Substitutions in a nanobody designed against FliW

The target is flagellar assembly factor FliW from Eubacteriales: MEEKQIKIKIPLGIPGFETYHEWNLILEKDTHLAQLVAINSEYVGFVLTHPEVYFPLYIEEIELDFEGEQILSVQCDTKLEVWNILCLDNDVLKTTINLKAPIIINLEKQLGYQLILNEEKYNSKVLLFSQKEERNCSEGVTG

The starting nanobody, numbered sequentially like the target: DVQLQASGGGSVQAGGSLRLSCVASQNISSFADLGWYRQVPGSQRERVALILLGLTGYAGSVEGRFTISRDNAKNSIYLQMNNLKPEDSAVYYCRANDYDTYWGQGTQVTVSS

Predicted starting complex, target first:
């Protein structure tokens, strides 16, 4: 109960790992971070973050495609979560985030889908901690 | 809402040490993204040290001299500062990040030559 594990089916898999369709989403209680670990493989897993913590406008800019709506069984008032893969480094300041290919999860239905964003502005290796990330209290923040 | 209270600042001669503490109003074990920042008047707040998922990172100007740590039992974040230099003088802020960003009120560090 302290750490939640939820089985997630990703029917189309993840590029490079297409044969893995069943995953455990391991949620760190009350954090924006998670692990996604392939069932039946001890070596395949990803560290995920909610992107809005670091890139607030990203969620507002992306739209799920028709394939994703079908795979995720999207219905009226379906709540979807957006997770992006982190590539951690021993120097945490070199950690990158894949903004090009978010993983969209319907937790209620236990379904996942990796959406590939084709627009040039989305890169697969973006520094998580850029200089602009340290924005002061006056950088468009109320309060 | 999370409230962070920073303490441990003060005046010290160059070469000296200080240990900053930051106590959270909620269980910090739920924060995987914790850090210390500093600011001199008229400048932007700069990142000094960061913890993410147990990994640490430091600004180049403090690497090897500063150590960030956490103590979940005491609900606290620490910054051990050794071999302090006058250019380390600033107000130091702790930060906890999740869906919202929480800042401590700051603690002044003054290093005299």
């Amino acid at each position: 109960m302290e750490e939640k594990q939820i089985k997630i089916k990703i029917p189309l898999g993840i590029p490079g790992f297409e044969t893995y369709h069943e995953w455990n989403l391991i949620l760190e209680k009350d954090t924006h971070l998670a692990q996604l670990v392939a069932i039946n493989s001890e070596y395949v897993g990803f560290v995920l973050t909610h992107p809005e913590v670091y890139f607030p406008l990203y969620i507002e800019e992306i739209e799920l495609d028709f394939e994703g709506e079908q795979i995720l069984s999207v219905q009226c008032d379906t709540k979807l979560e957006v997770w992006n893969i982190l590539c951690l480094d021993n120097d945490v300041l070199k950690t990158t985030i894949n903004l090009k290919a978010p993983i969209i999860i319907n937790l209620e239905k236990q379904l996942g889908y990796q959406l590939i964003l084709n627009e040039e502005k989305y890169n697969s290796k973006v520094l998580l901690f850029s200089q602009k990330e340290e924005r002061n209290c006056s950088e468009g923040v109320t309060g | 809402d999370v409230q962070l209270q920073a303490s441990g600042g003060g005046s010290v001669q160059a070469g000296g040490s200080l240990r900053l503490s930051c106590v959270a109003s909620q269980n910090i074990s739920s924060f995987a993204d914790l850090g210390w920042y500093r600011q001199v008047p008229g400048s932007q707040r700069e990142r000094v040290a960061l913890i993410l998922l147990g990994l640490t990172g430091y600004a180049g100007s403090v690497e090897g001299r500063f150590t960030i740590s956490r103590d979940n039992a005491k609900n606290s974040i620490y910054l051990q500062m050794n071999n302090l230099k006058p250019e380390d003088s600033a107000v130091y802020y702790c930060r906890a990040n999740d869906y919202d960003t929480y800042w401590g009120q700051g603690t002044q560090v003054t290093v005299s030559s």

All structures and binding outcomes here are computational predictions, and none comes from an assay.

The first trial makes L52F and G57R in CDR2, and predicted binding goes down. In the parent, the best design so far, Leu52 rests against the target's Val92 and Phe129, while Gly57 grazes target residues 91 to 93. Both replacements are bulkier and may crowd this surface, but the variant cannot be placed reliably enough to tell.

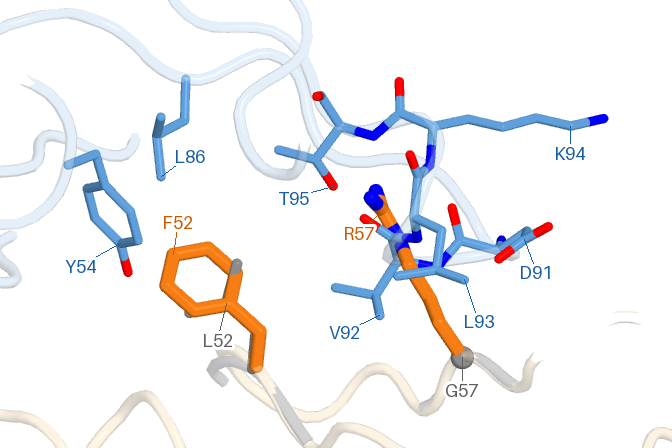
L52F and G57R overlaid on the parent's pose near target Val92 and Leu93, with old side chains gray, new ones orange and target residues blue. These views use one predicted model apiece and draw its polar contacts as dashes; the discussion ignores those that don't recur across predictions.

With D98Q in CDR3, the binder is predicted to bind about as before. Asp98 hardly reaches the target, whereas glutamine hydrogen-bonds to the backbone of target Asp30 and, through its own backbone, to target His32. The binder's Tyr99 meanwhile loses its hold on target His50, perhaps cancelling the gain. The parent is unchanged.

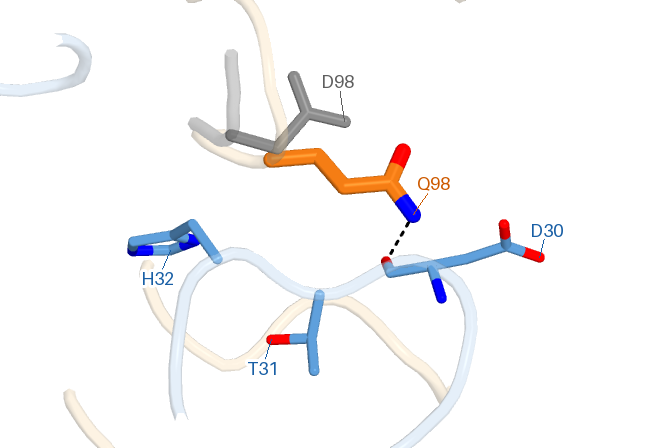
D98Q beside target Asp30, Thr31 and His32.

The G57S variant's predicted affinity decreases, and its pose is uncertain. Even a small side chain is unwelcome where the binder skims target Asp91, Val92 and Leu93. CDR2 may need glycine's lack of bulk here, or its backbone flexibility.

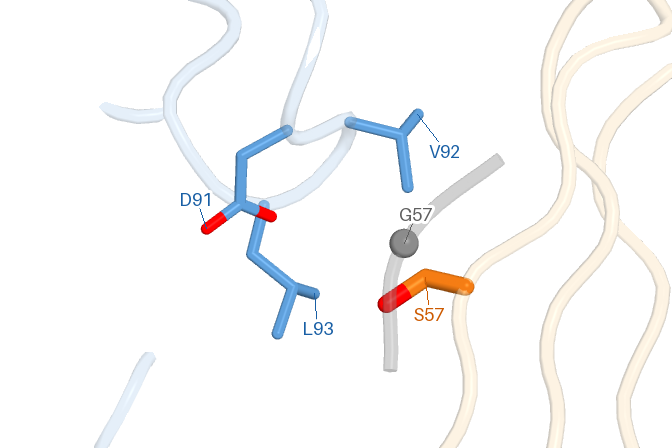
G57S beside target Asp91, Val92 and Leu93.

For the L50M and L52I variant, the modelled interface binds worse. Both parent leucines contact the target's Val92 and Phe129, and Leu50 also meets its Leu93. The replacements remain hydrophobic, so shape may matter, though no dependable pose emerges to show how.

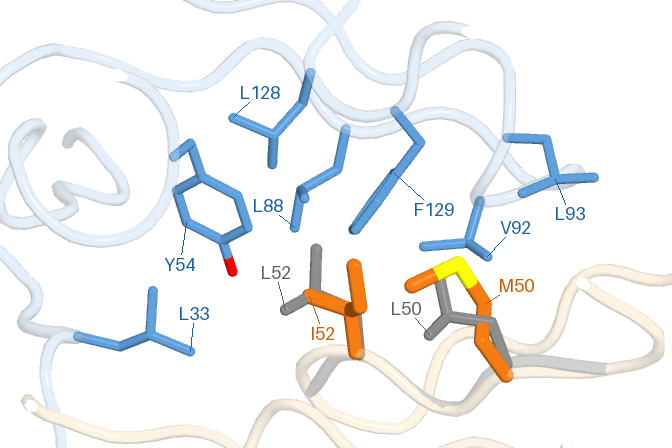
L50M and L52I overlaid on the parent's pose near target Val92, Leu93 and Phe129.

In this model, N97H appears to leave the binder better at binding. Asn97 in CDR3 only brushes the target, while histidine lies against the target's helical Val53 and hydrogen-bonds to its backbone. A ring offering both packing surface and a polar nitrogen seems to suit this spot. N97H is carried forward.

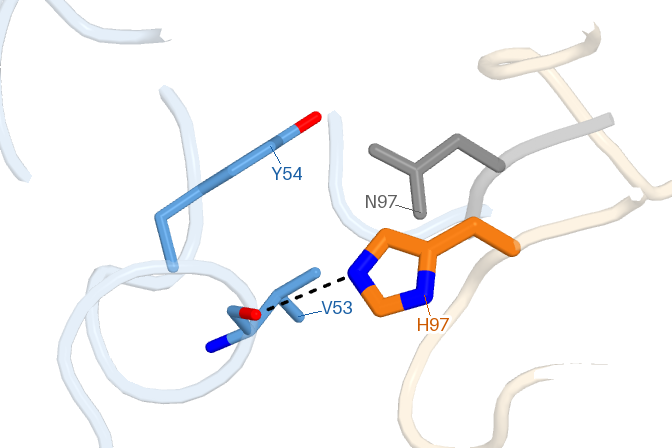
N97H beside target Val53 and Tyr54.

If you make L50D and L55W, predicted binding falls sharply, with no reliable pose. Aspartate brings a charge to the hydrophobic site of Leu50, and tryptophan adds bulk where Leu55 meets target Leu88 and Val92. Either could be responsible.

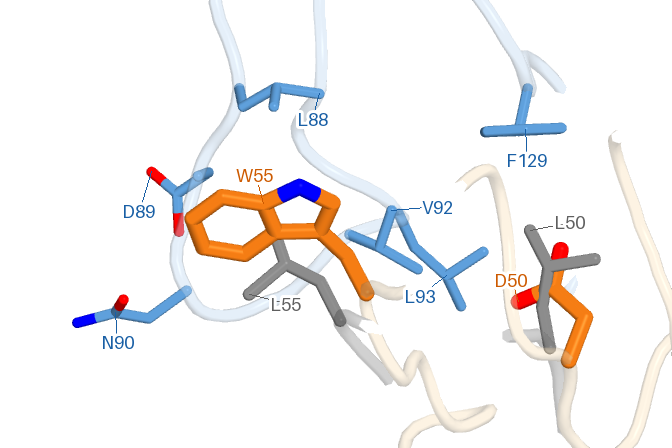
L50D and L55W overlaid on the parent's pose near target Leu88, Val92, Leu93 and Phe129.

Carrying D33F and Y99M, the binder is expected to bind much less readily. In the parent, Asp33 of CDR1 hydrogen-bonds to target Tyr54, and Tyr99 lies along target His32, His50, Glu52 and Val53, hydrogen-bonding to His50. Neither new side chain is suited to those bonds, a possible reason the variant finds no convincing placement.

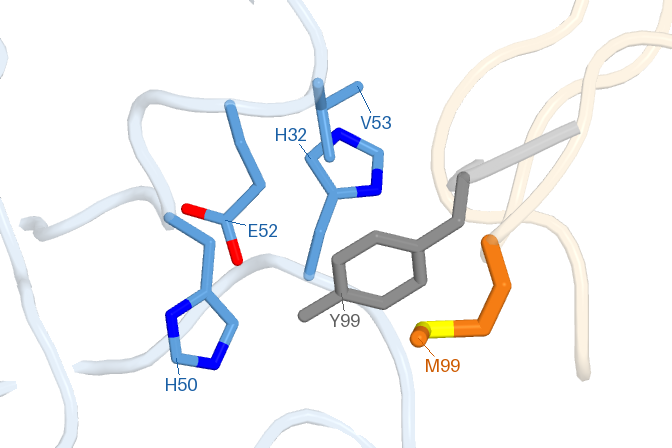
Y99M overlaid on the parent's pose near target His32, His50, Glu52 and Val53.

The Y58H and D98Q variant's computed affinity drops steeply, and its position is unresolved. Tyr58 in CDR2 only grazes target Asp91 and Leu93, and Asp98 is similarly peripheral, so the contacts do not explain this. D98Q was neutral on the earlier parent, which casts suspicion on Y58H without isolating it.

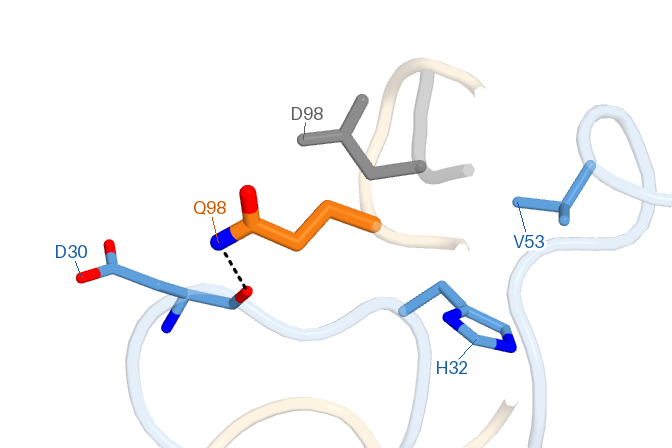
D98Q beside target Asp30, His32 and Val53.

For the L55R and Y99T variant, the interface is predicted to bind about the same. Arginine's long hydrocarbon stem preserves the leucine's contacts with target Leu88 and Val92, and it adds a hydrogen bond to the backbone of target Asp89. The smaller Thr99 retains only target Val53, which the binder's His97 stops resting against. Gains and losses may balance, and neither substitution is kept.

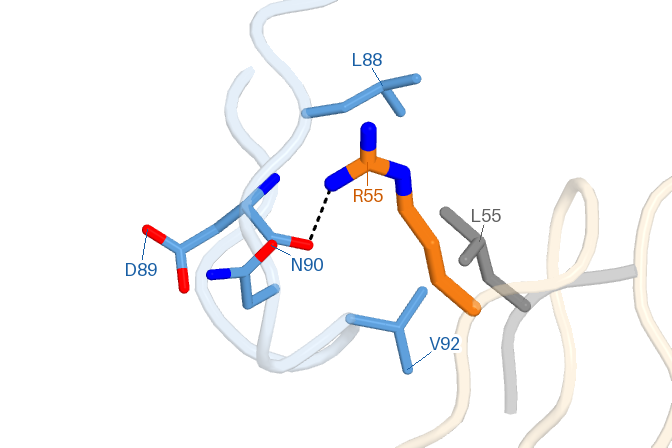
L55R beside target Leu88, Asp89 and Val92.

In this model, F31H with L53Q appears to leave the binder far worse at binding, without a trustworthy pose. Leu53 sits against Leu33 on a target strand, a contact that polar glutamine may serve poorly. Phe31 has no steady target contact but could support CDR1's shape.

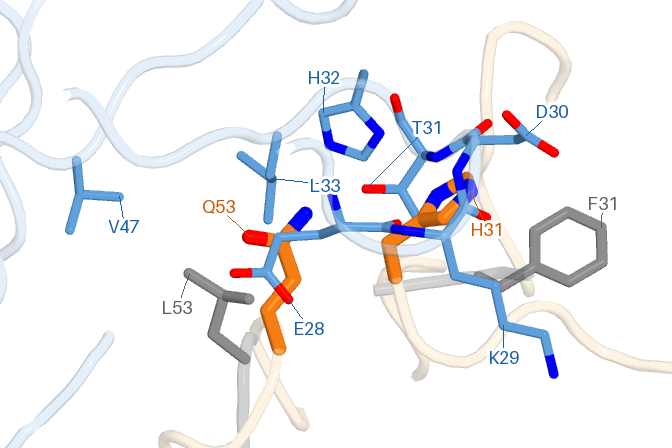
F31H and L53Q overlaid on the parent's pose near target Thr31, His32 and Leu33.

If you make L52M and D98Q, predicted binding goes up. Flexible methionine keeps the leucine's contacts with target Val92 and Phe129 and also reaches target Leu128, while Gln98 stays marginal. The pose shifts, bringing the binder's Ala32 from target Leu33 to His32, its Asp33 onto target Phe129, and its His97 onto target Tyr54. Met52 is the likelier contributor, though it is not tested alone. Both substitutions join the parent.

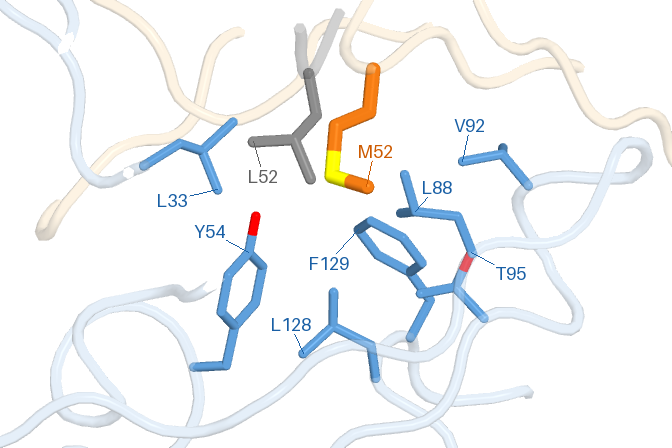
L52M among target Val92, Leu128 and Phe129.

With S29L and G54D, the binder is predicted to bind more readily. Leu29 in CDR1 just brushes target Asp30 and Thr31, as the serine does, and position 54 in CDR2 has no lasting target contact before or after. The contacts leave this gain unexplained. Both substitutions are carried forward.

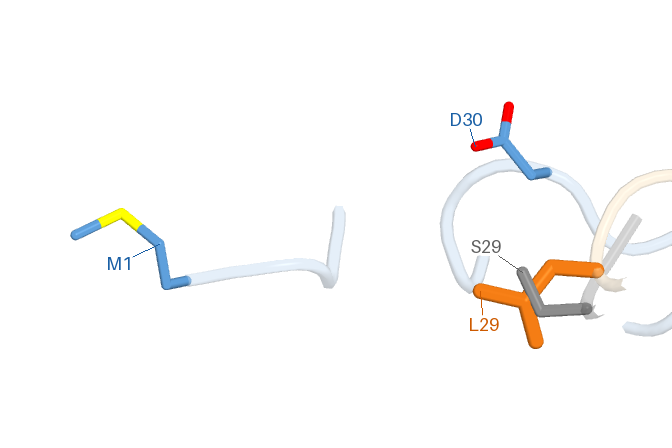
S29L near target Met1 and Asp30.

The G57W and H97I variant's predicted affinity decreases greatly, and no clear pose remains. Tryptophan fills a position where even serine is disfavored, and isoleucine's side chain cannot make the histidine's hydrogen bond to the backbone of target Val53. Both plausibly contribute.

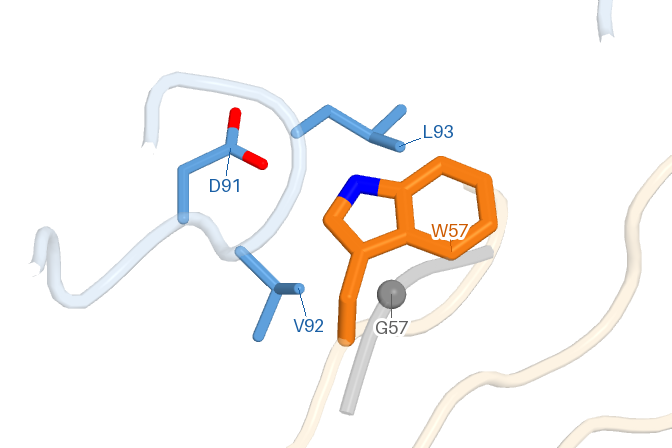
G57W beside target Asp91, Val92 and Leu93.

For the L50W variant, the modelled interface binds far worse, with no credible placement. This substitution comes alone, so position 50 itself is sensitive. Leucine nestles among target Val92, Leu93 and Phe129, and a rigid indole is probably too large for that space.

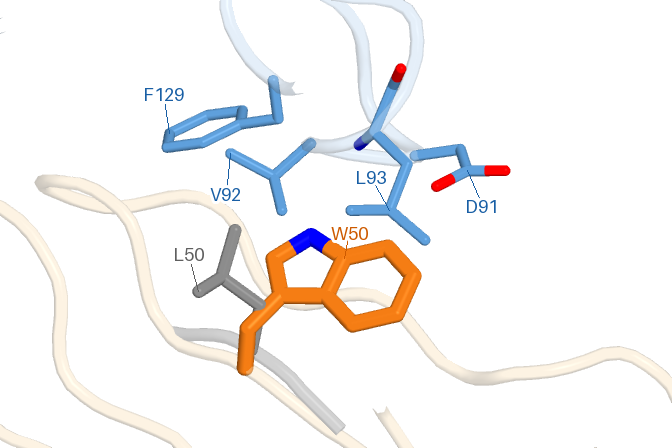
L50W overlaid on the parent's pose near target Val92, Leu93 and Phe129.

In this model, Y58N with Y99L appears to leave the binder worse at binding. Position 58 still only skims target Leu93, but Leu99 trades the tyrosine's contacts with target Glu52 and Val53 for target His32. The binder's Ala32 and His97 also lose packing. New hydrogen bonds from its Asp33 and Gln98 apparently do not compensate.

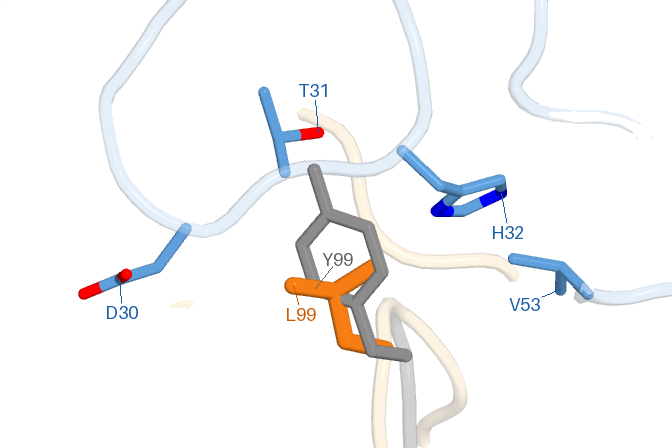
Y99L near target His32 and Val53, with the parent overlaid on the variant's pose.

If you make L29T and M52V, predicted binding goes down. Position 29 stays peripheral, while the shorter Val52 keeps target Val92 and Phe129 but no longer reaches target Leu128. This fits the idea that methionine's length helps, although L29T may share the cost.

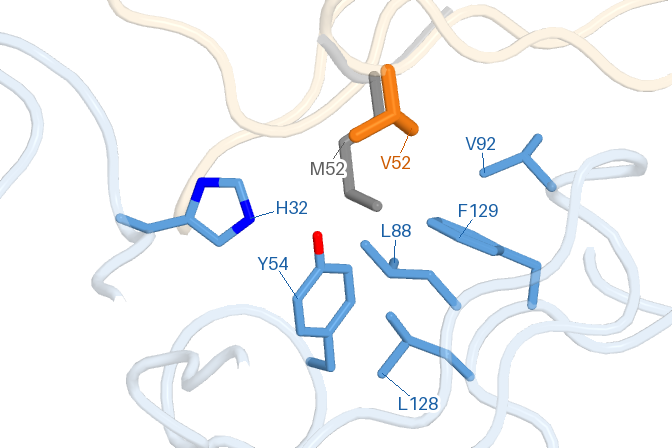
M52V near target Val92, Leu128 and Phe129.

Given A32N and G57F, the binder is expected to bind far less readily, and cannot be positioned with confidence. The small Ala32 sits against target His32, where asparagine may not fit. Phenylalanine again displaces Gly57, so the loss need not come from position 32.

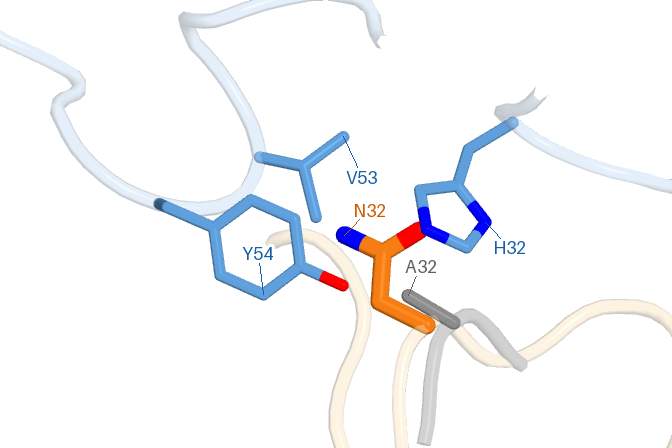
A32N overlaid on the parent's pose near target His32, Val53 and Tyr54.

The T56M and H97V variant's computed affinity decreases. Position 56 keeps its hydrogen bond to target Val92, which runs backbone to backbone and needs no particular side chain. Val97 loses the histidine's bond to target Val53 and its close fit against Val53 and Tyr54, making it the likelier cause.

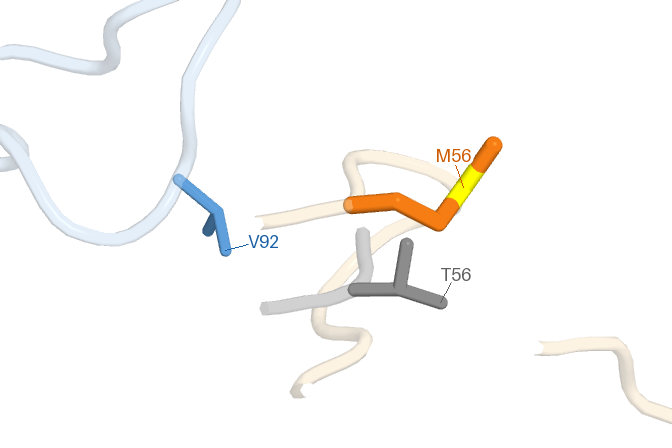
T56M beside target Val92.

The best design overall carries S29L, L52M, G54D, N97H and D98Q. It has a confidently modelled interface and is predicted to bind far better than the starting nanobody.

Its sequence is: DVQLQASGGGSVQAGGSLRLSCVASQNILSFADLGWYRQVPGSQRERVALIMLDLTGYAGSVEGRFTISRDNAKNSIYLQMNNLKPEDSAVYYCRAHQYDTYWGQGTQVTVSS

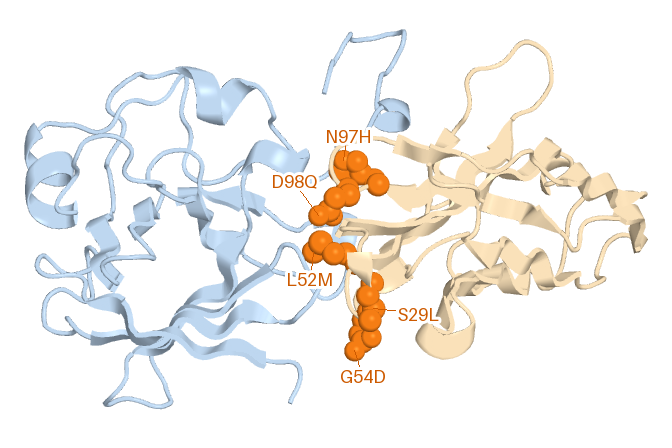
The final complex, with the target pale blue, the binder pale orange and side chains that differ from the start as orange spheres.

The predictions favor a binder that covers the target's hydrophobic Leu88, Val92, Leu93, Leu128 and Phe129 with fitted aliphatic side chains from CDR2: leucine at 50, methionine at 52, and leucine or possibly arginine at 55. The binder's Leu53 meets target Leu33, its Thr56 backbone bonds to target Val92, and its framework Arg47 contacts target Leu93 and bonds to the backbone of target Ser130. At the target's Glu52, Val53 and Tyr54, the predictions favor rings from CDR3, with histidine at 97 for packing and a hydrogen bond, and tyrosine at 99. In CDR1, Ala32 and Asp33 lie against target His32 and Phe129, respectively.

The clearest things to avoid, on these predictions, are replacing the binder's Gly57 and putting a bulky ring at its position 50. Paired substitutions also caution, less firmly, against charge at 50, beta-branched residues at 52 or 97, and replacing Tyr58.